# Fitting a minibinder to the helical face of a LysR-type domain

A protein surface that mixes hydrocarbon with charge asks two things of a partner: nonpolar side chains shaped to cover the oily parts, and polar groups to compensate the charges that lose water nearby. The site studied here, on the HTH lysR-type domain-containing protein from Rhizobium sullae, posed this problem. Its helices presented phenylalanine, leucine and valine alongside arginine, glutamine and glutamate.

The target sequence: MGDGSVDRFSSLQLFVRVVDHGSFTHVGRELGIGPPAANKQIAGLEAHVGTQFLSRTSRGLPPTNAGRELLAN

The starting design, a 92-residue minibinder: SPPLERKIRRMFREIERKLRELRRKFRAAAEEKDPKEKKRLRKQAFKIVEELSNIFLALMKILVRNGKKKFYRRFWSLLTLFVNIVEEGMSQ

Modelled complex:
């Protein structure tokens, strides 16, 4: 029996705030999670959905085209 | 497909119902003076948070995998509202 409730909400929270602020590092700091843990949570969300929402670059995590489409309405 | 869209609409209705319940539960917890009862109410609120998180994740997968872009705005609005409610409830 895994405890998934905190992990699942935290992943959704992080996703919402990264989209709102555009800065993975800033939001990770605001939510009190380190960059490796934050990256893992978003990667888990992307694996669950089956698509990438954020690009992994040396300079940050900008949205992918799929991420922009989900958010653009 | 009409059957898939009917399922999506049912999931949105369930989310809206649980968000109202969650808001009420956090409000009741915030107003409660007895620490033991307040803790019990917060535990119930976080059970609703768990249920909502599961529904949002399942719905996100359905919408994205099936390209149901007409529902993206509503999904995003409700997800943002959910996060705001929980953050406010946690700050009490």
């Amino acid at each position: 029996m895994g405890d998934g409730s905190v992990d699942r909400f935290s992943s959704l929270q992080l996703f919402v705030r990264v989209v709102d602020h555009g800065s993975f590092t800033h939001v990770g700091r605001e939510l009190g999670i380190g960059p490796p843990a934050a990256n893992k949570q978003i990667a888990g969300l992307e694996a669950h959905v089956g698509t990438q929402f954020l690009s992994r670059t040396s300079r940050g995590l900008p949205p992918t085209n799929a991420g922009r489409e989900l958010l653009a309405n | 497909s009409p059957p898939l869209e009917r399922k999506i609409r049912r999931m949105f209705r369930e989310i809206e119902r649980k968000l109202r319940e969650l808001r009420r539960k956090f409000r009741a917890a915030a107003e409660e003076k007895d620490p033991k009862e307040k803790k019990r109410l917060r535990k119930q609120a976080f059970k609703i948070v768990e249920e909502l998180s599961n529904i949002f994740l399942a719905l996100m997968k359905i919408l994205v995998r099936n390209g149901k872009k007409k529902f993206y705005r509503r999904f995003w609005s409700l997800l943002t509202l959910f996060v705001n409610i929980v953050e406010e409830g946690m700050s009490q």

Nothing was measured in the laboratory; every structure and every effect on binding was a computed prediction. All substitutions were made in the binder, each round starting from the best design so far, and the binder met the target through its second and third helices.

## Round 1

Proline was put in place of Glu50, leucine in place of Asn54 and asparagine in place of Lys69. Glu50 had rested against the target's Ser5, Asn54 had hydrogen-bonded to its Arg8, and Lys69 had formed a salt bridge with its Glu69.

The model rated the variant less likely to bind, and it was dropped. Pro50 and Leu54 kept the same neighbours, but the hydrogen bond was gone and Asn69 had no steady partner. The lost polar pairings may have contributed, as may a proline within a helix.

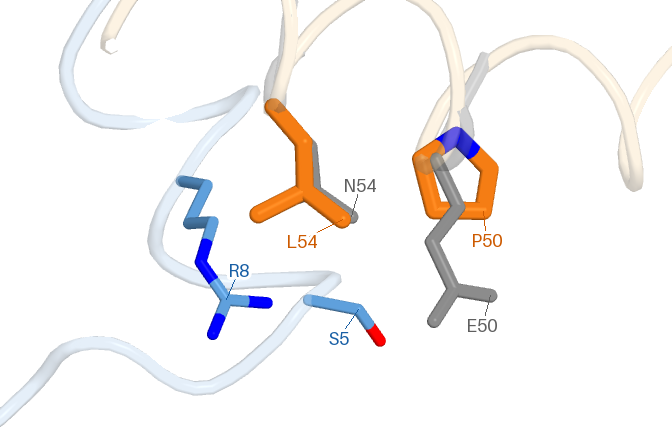
Proline in place of Glu50 and leucine in place of Asn54 near the target's Ser5 and Arg8, with old side chains gray, new ones orange and target residues blue. Each close-up shows one of several predicted models, with close polar atoms joined by dashes; only those that persist from model to model count as bonds in the text.

## Round 2

Isoleucine went in place of Arg73, leucine in place of Thr80 and valine in place of Phe82. The old residues had lain against the target's Asn73, Val16 and Phe9 respectively, Thr80 only lightly.

This design was far less likely to bind, by the model, and was discarded. It could not be placed reliably on the target, so no contacts were available to assign blame among the substitutions.

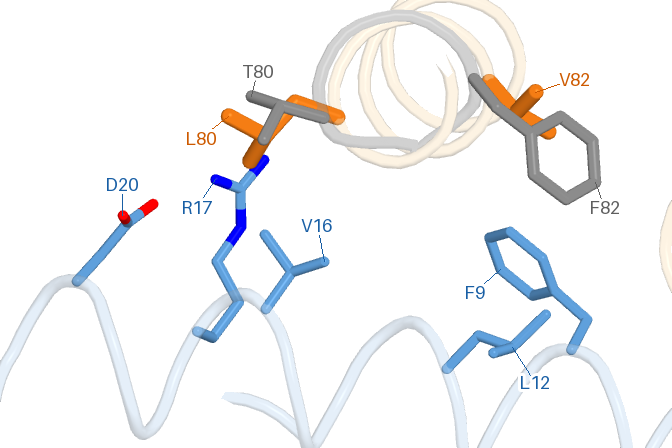
Leucine in place of Thr80 and valine in place of Phe82, laid onto the earlier design's pose near the target's Phe9, Val16 and Arg17.

## Round 3

The substitutions were isoleucine in place of Ser53, alanine in place of Lys69 and tryptophan in place of Val86. Ser53 had touched the target's Arg8, Lys69 had paired with its Glu69, and Val86 had leaned on its Phe9.

Binding became far less likely in the model, and none was kept. Ile53 reached both Arg8 and Phe9 of the target, Trp86 stayed on Phe9, and Ala69 lost the salt bridge. The binder's Thr80 settled against the target's Val16, while the binder's Val49 left Phe9. Crowding around that ring, the missing charge pair, or both could have been responsible.

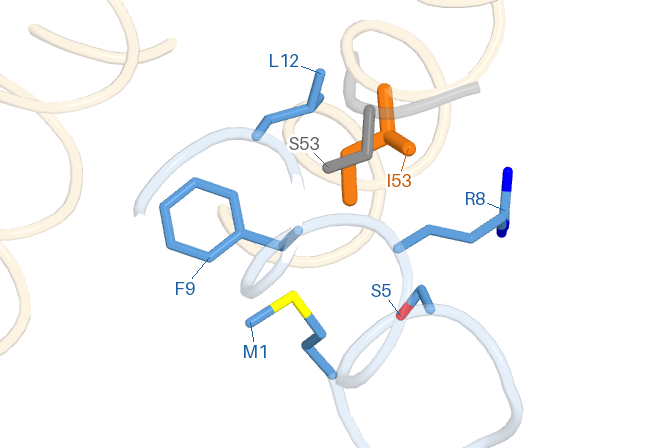
Isoleucine in place of Ser53, near the target's Ser5, Arg8, Phe9 and Leu12.

## Round 4

Leucine was tried in place of Glu50, aspartate in place of Lys61 and leucine in place of Phe82. Glu50 had adjoined the target's Ser5, Lys61 had stretched along its His48 and Val49, and Phe82 had met its Phe9.

By the model, the result was less likely to bind and was set aside. Leu82 still met Phe9, but Leu50 only grazed the target's Arg8, and Asp61 scarcely reached lysine's former partners. Aspartate lacks lysine's long hydrocarbon stem, so thinner packing was one plausible cost.

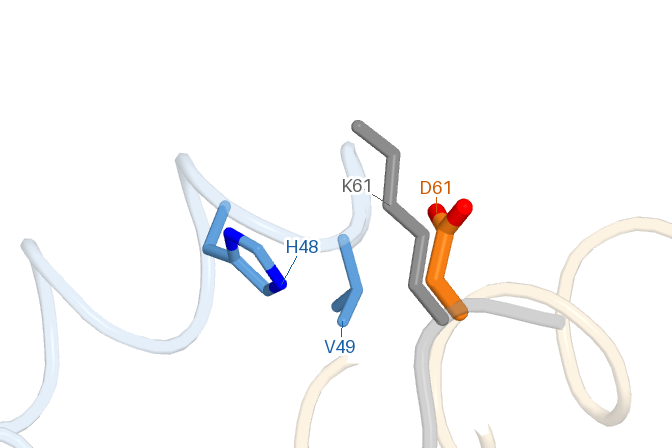
Aspartate in place of Lys61, beside the target's His48 and Val49.

## Round 5

This round put leucine in place of the binder's Val49, arginine in place of Lys69 and methionine in place of Arg73. Their respective partners on the target had been Phe9, Glu69 (through a salt bridge) and Asn73.

The prediction was a design less likely to bind, which went no further. Each new residue kept its predecessor's partner, although the binder's Leu57 lost a backbone hydrogen bond to the target's His48. These small differences did not clearly explain the decline.

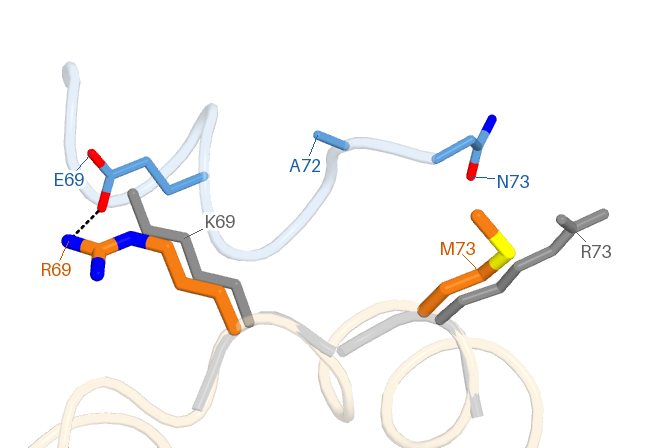
Methionine in place of Arg73 and arginine in place of Lys69, near the target's Glu69, Ala72 and Asn73.

## Round 6

Tryptophan was put in place of Met60, which had nestled among the target's Phe15, Leu45, Val49 and Phe53.

The model found this variant far less likely to bind, and methionine stayed. No dependable arrangement of the complex emerged. Methionine is flexible whereas the indole ring is broad and rigid, so the ring may have lacked room among the side chains then surrounding it.

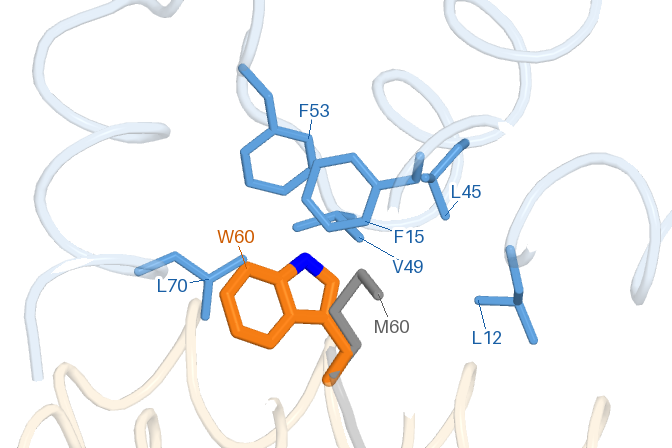
Tryptophan in place of Met60, laid onto the earlier design's pose among the target's Leu12, Phe15, Leu45, Val49, Phe53 and Leu70.

## Round 7

Lysine went in place of Arg24, a residue of the binder's first helix with no lasting target contact.

The design was about as likely to bind, by the model, and arginine was retained. Lys24 also stayed clear of the target, so the exchange preserved the charge and left the interface alone.

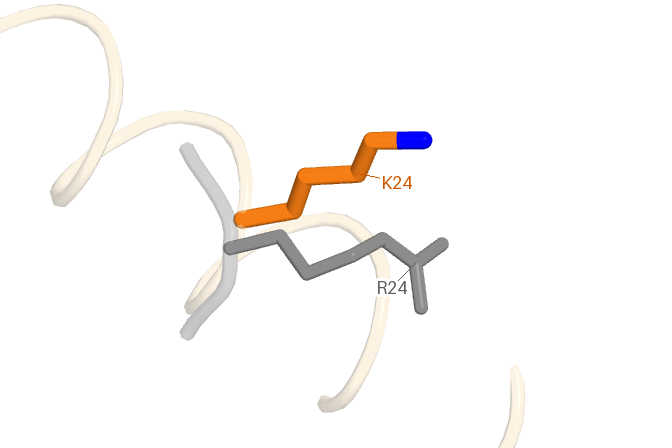
Lysine in place of Arg24, with no target residue close enough to be drawn.

## Round 8

Aspartate was tried in place of Asn84, which had hydrogen-bonded to the target's Arg17.

The modelled likelihood of binding hardly moved, and the substitution was not adopted. Asp84 formed a salt bridge with the same arginine. The added attraction may have been offset by the cost of stripping water from a carboxylate.

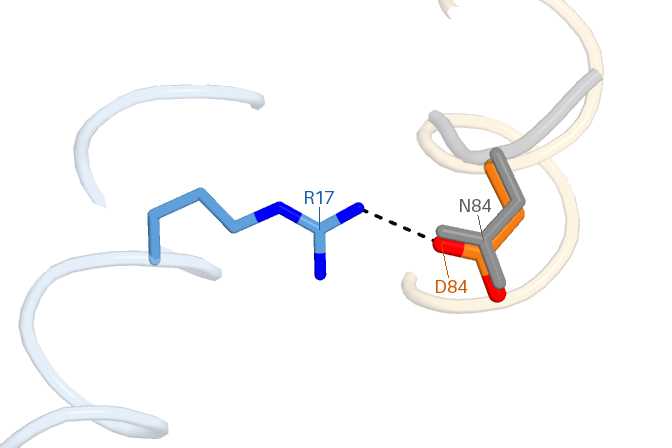
Aspartate in place of Asn84, beside the target's Arg17.

## Round 9

Asparagine went in place of Phe46, aspartate in place of Glu50 and isoleucine in place of Phe56. Phe46 had made no steady target contact, Glu50 had rested on the target's Ser5, and Phe56 had just brushed its Leu12.

By the model, this variant was more likely to bind, and it became the best design so far, with all three substitutions carried forward. Ile56 packed against the target's Leu12, Asn46 remained out of contact, and Asp50 sat near the like charge of the target's Asp7. The binder's Leu57 lost its hydrogen bond and Lys61 its packing with the target's His48, while Met60 left the target's Leu45. A closer fit at Leu12 may have outweighed these losses, but no substitution was tested alone.

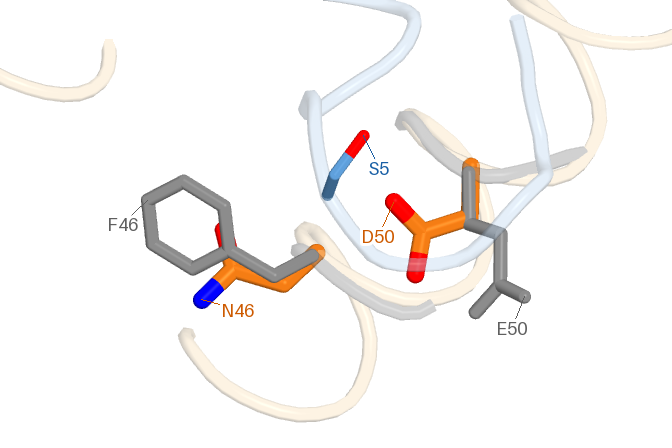
Aspartate in place of Glu50 and asparagine in place of Phe46, with the target's Ser5.

## Round 10

Methionine was put in place of Arg65, which had hydrogen-bonded to the backbone of the target's Val49.

The model judged binding about equally likely, so arginine remained. Met65 lay against the target's Gly50, and the binder's Lys61 gained a hydrogen bond to the backbone of the target's His48. The new contacts may have compensated for the old one.

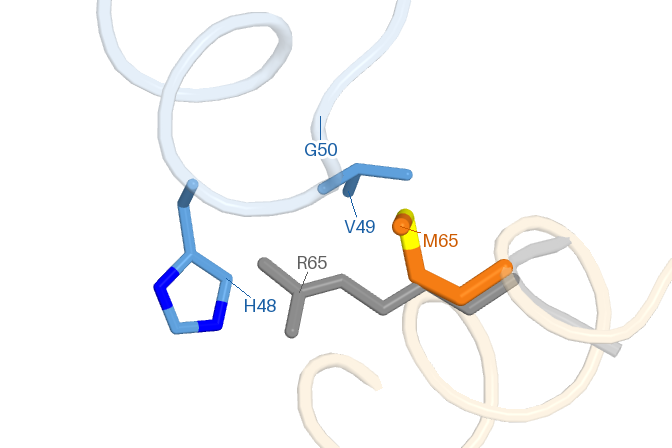
Methionine in place of Arg65, near the target's His48, Val49 and Gly50.

## Round 11

Tyrosine went in place of Leu79, which had sat against the target's Leu12 and Val16.

Binding was far less likely, by the model, and the variant was rejected. Its position on the target was left uncertain. A larger, flat ring bearing a hydroxyl probably fitted poorly in a nonpolar space that suited leucine.

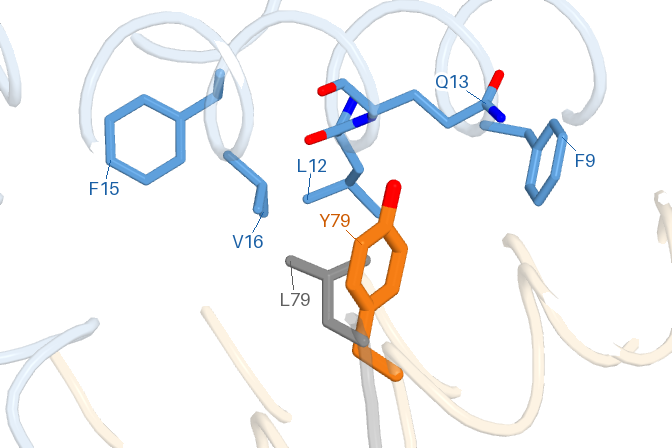
Tyrosine in place of Leu79, near the target's Phe9, Leu12, Phe15 and Val16.

## Round 12

Aspartate was tried in place of Asn54, the hydrogen-bonding partner of the target's Arg8.

The variant was neither clearly more nor less likely to bind in the model, and asparagine was kept. Asp54 made a salt bridge with Arg8. As in round 8, a neutral amide seemed to serve a target arginine about as well as a charge did.

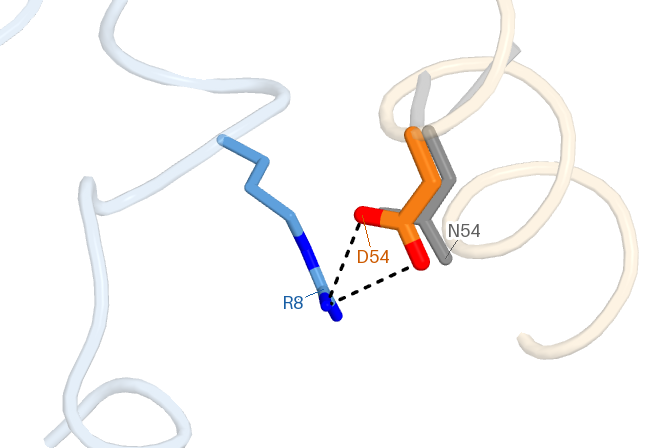
Aspartate in place of Asn54, beside the target's Arg8.

## Round 13

Lysine was put in place of Tyr72, whose ring had covered the target's Glu69 and Leu70.

This left the design less likely to bind, by the model, and tyrosine stayed. Lys72 only skimmed those residues and the target's Asn73, although the binder's Lys61 gained a hydrogen bond to the backbone of the target's His48. The ring's broad surface apparently offered more than a positive charge near the glutamate.

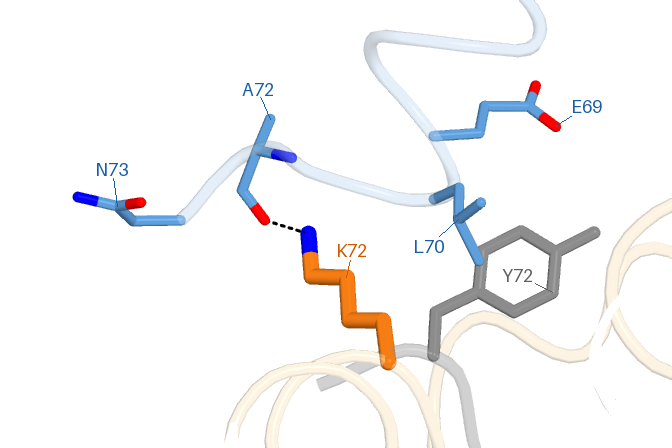
Lysine in place of Tyr72, near the target's Glu69, Leu70 and Asn73.

## Round 14

Asparagine went in place of Arg73, which had lain against the target's Asn73.

The model made this variant less likely to bind, and it was dropped. The new asparagine touched the same target residue, so the contacts gave no explanation. Arginine's charge or reach may have mattered, which would also fit rounds 2 and 5.

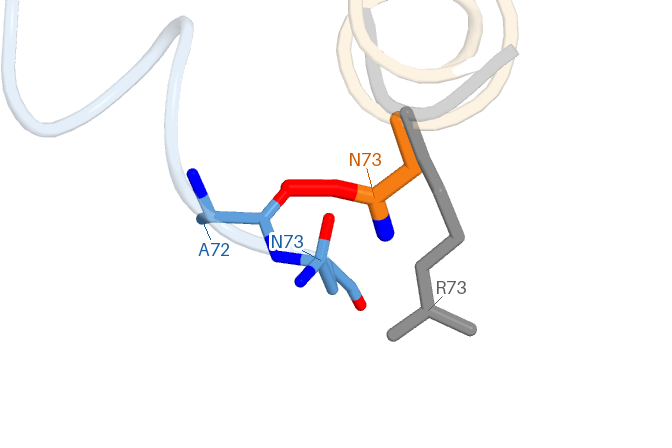
Asparagine in place of the binder's Arg73, beside the target's Ala72 and Asn73.

## Round 15

Tryptophan was again put in place of Met60, now in the design carrying Asn46, Asp50 and Ile56. Here methionine had touched the target's Phe15, Val49 and Phe53.

By the model, the variant was more likely to bind, and it became the best design so far. Trp60 kept methionine's partners and also reached the target's Leu12, Leu45 and Leu70. The binder's Lys61 regained its packing on the target's His48, while Ser53 parted from the target's Arg8 and Val64 from its Phe53.

The ring appeared to fill the hydrophobic hollow more completely, and the contrast with round 6 lay in the background. Position 56 is one helical turn from position 60, so exchanging phenylalanine for the smaller isoleucine may have made room, though that was never isolated.

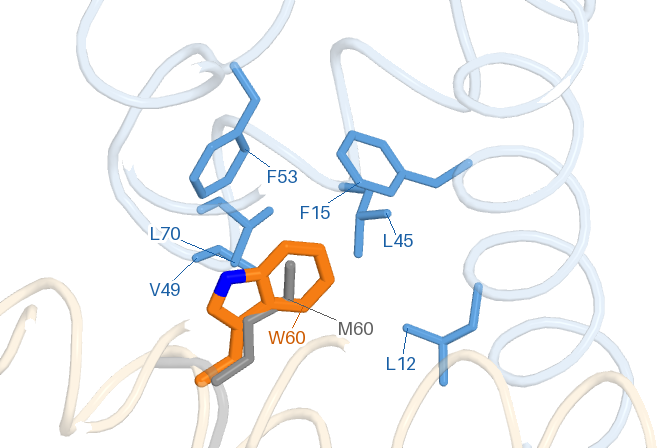
Tryptophan in place of Met60, among the target's Leu12, Phe15, Leu45, Val49, Phe53 and Leu70.

## Round 16

Glutamine went in place of Lys61, phenylalanine in place of Leu79 and lysine in place of Val86. Lys61 had touched the target's His48 and Val49, Leu79 its Leu12 and Val16, and Val86 its Phe9.

The combination was far less likely to bind, by the model, and was not kept. It had no trustworthy placement on the target. An aromatic ring at position 79 was a suspect, given round 11, but a charge beside the target's Phe9 or the loss of Lys61 could also have contributed.

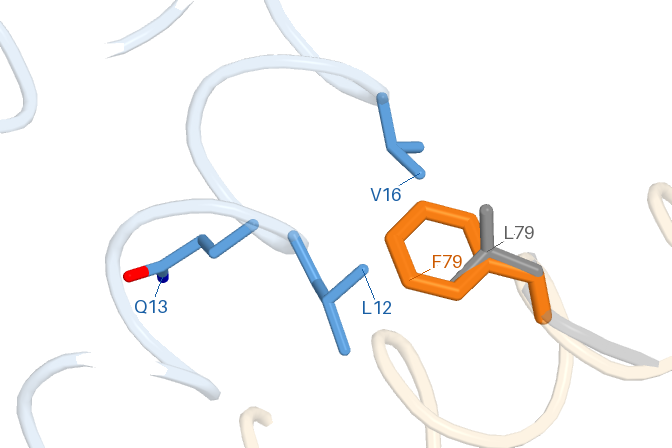
Phenylalanine in place of Leu79, laid onto the earlier design's pose near the target's Leu12, Gln13 and Val16.

## What the target asks of a binder

The best design overall came from round 15 and carried Asn46, Asp50, Ile56 and Trp60. By the model it was far more likely to bind than the starting design, and its interface was predicted with confidence.

The final sequence: SPPLERKIRRMFREIERKLRELRRKFRAAAEEKDPKEKKRLRKQANKIVDELSNIILALWKILVRNGKKKFYRRFWSLLTLFVNIVEEGMSQ

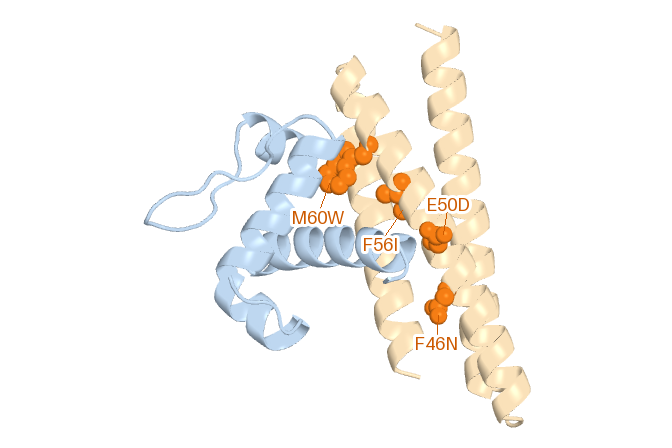
The whole final complex, with the target pale blue, the binder pale orange and the side chains that differ from the start as orange spheres.

The predictions favored a closely fitted nonpolar centre. The binder's Trp60 filled the hollow around the target's Phe15, Leu45 and Phe53, but was favored only alongside Asn46, Asp50 and Ile56. Leucines at binder positions 57 and 79 met the target's Leu12, and Tyr72 supplied a ring against its Leu70. The binder's Trp76, never varied, covered the target's Phe15, Val16 and Val19, while the binder's Val49, Phe82, Val83 and Val86 surrounded the target's Phe9.

Around this centre, the favored design kept polar partners. The binder's Asp50 hydrogen-bonded to the target's Ser5, Lys69 paired with its Glu69, and Glu87 engaged its Gln13 and Arg17. Either asparagine or aspartate served at binder positions 54 and 84, opposite the target's arginines, and arginine was preferred to asparagine at position 73.

The predictions argued against tyrosine at position 79, lysine at 72, and tryptophan at 60 in the starting background. Less certainly, because they came with other substitutions, they discouraged phenylalanine at 79, proline at 50, a short side chain at 61, loss of the charge at 69, and added bulk or charge around the target's Phe9.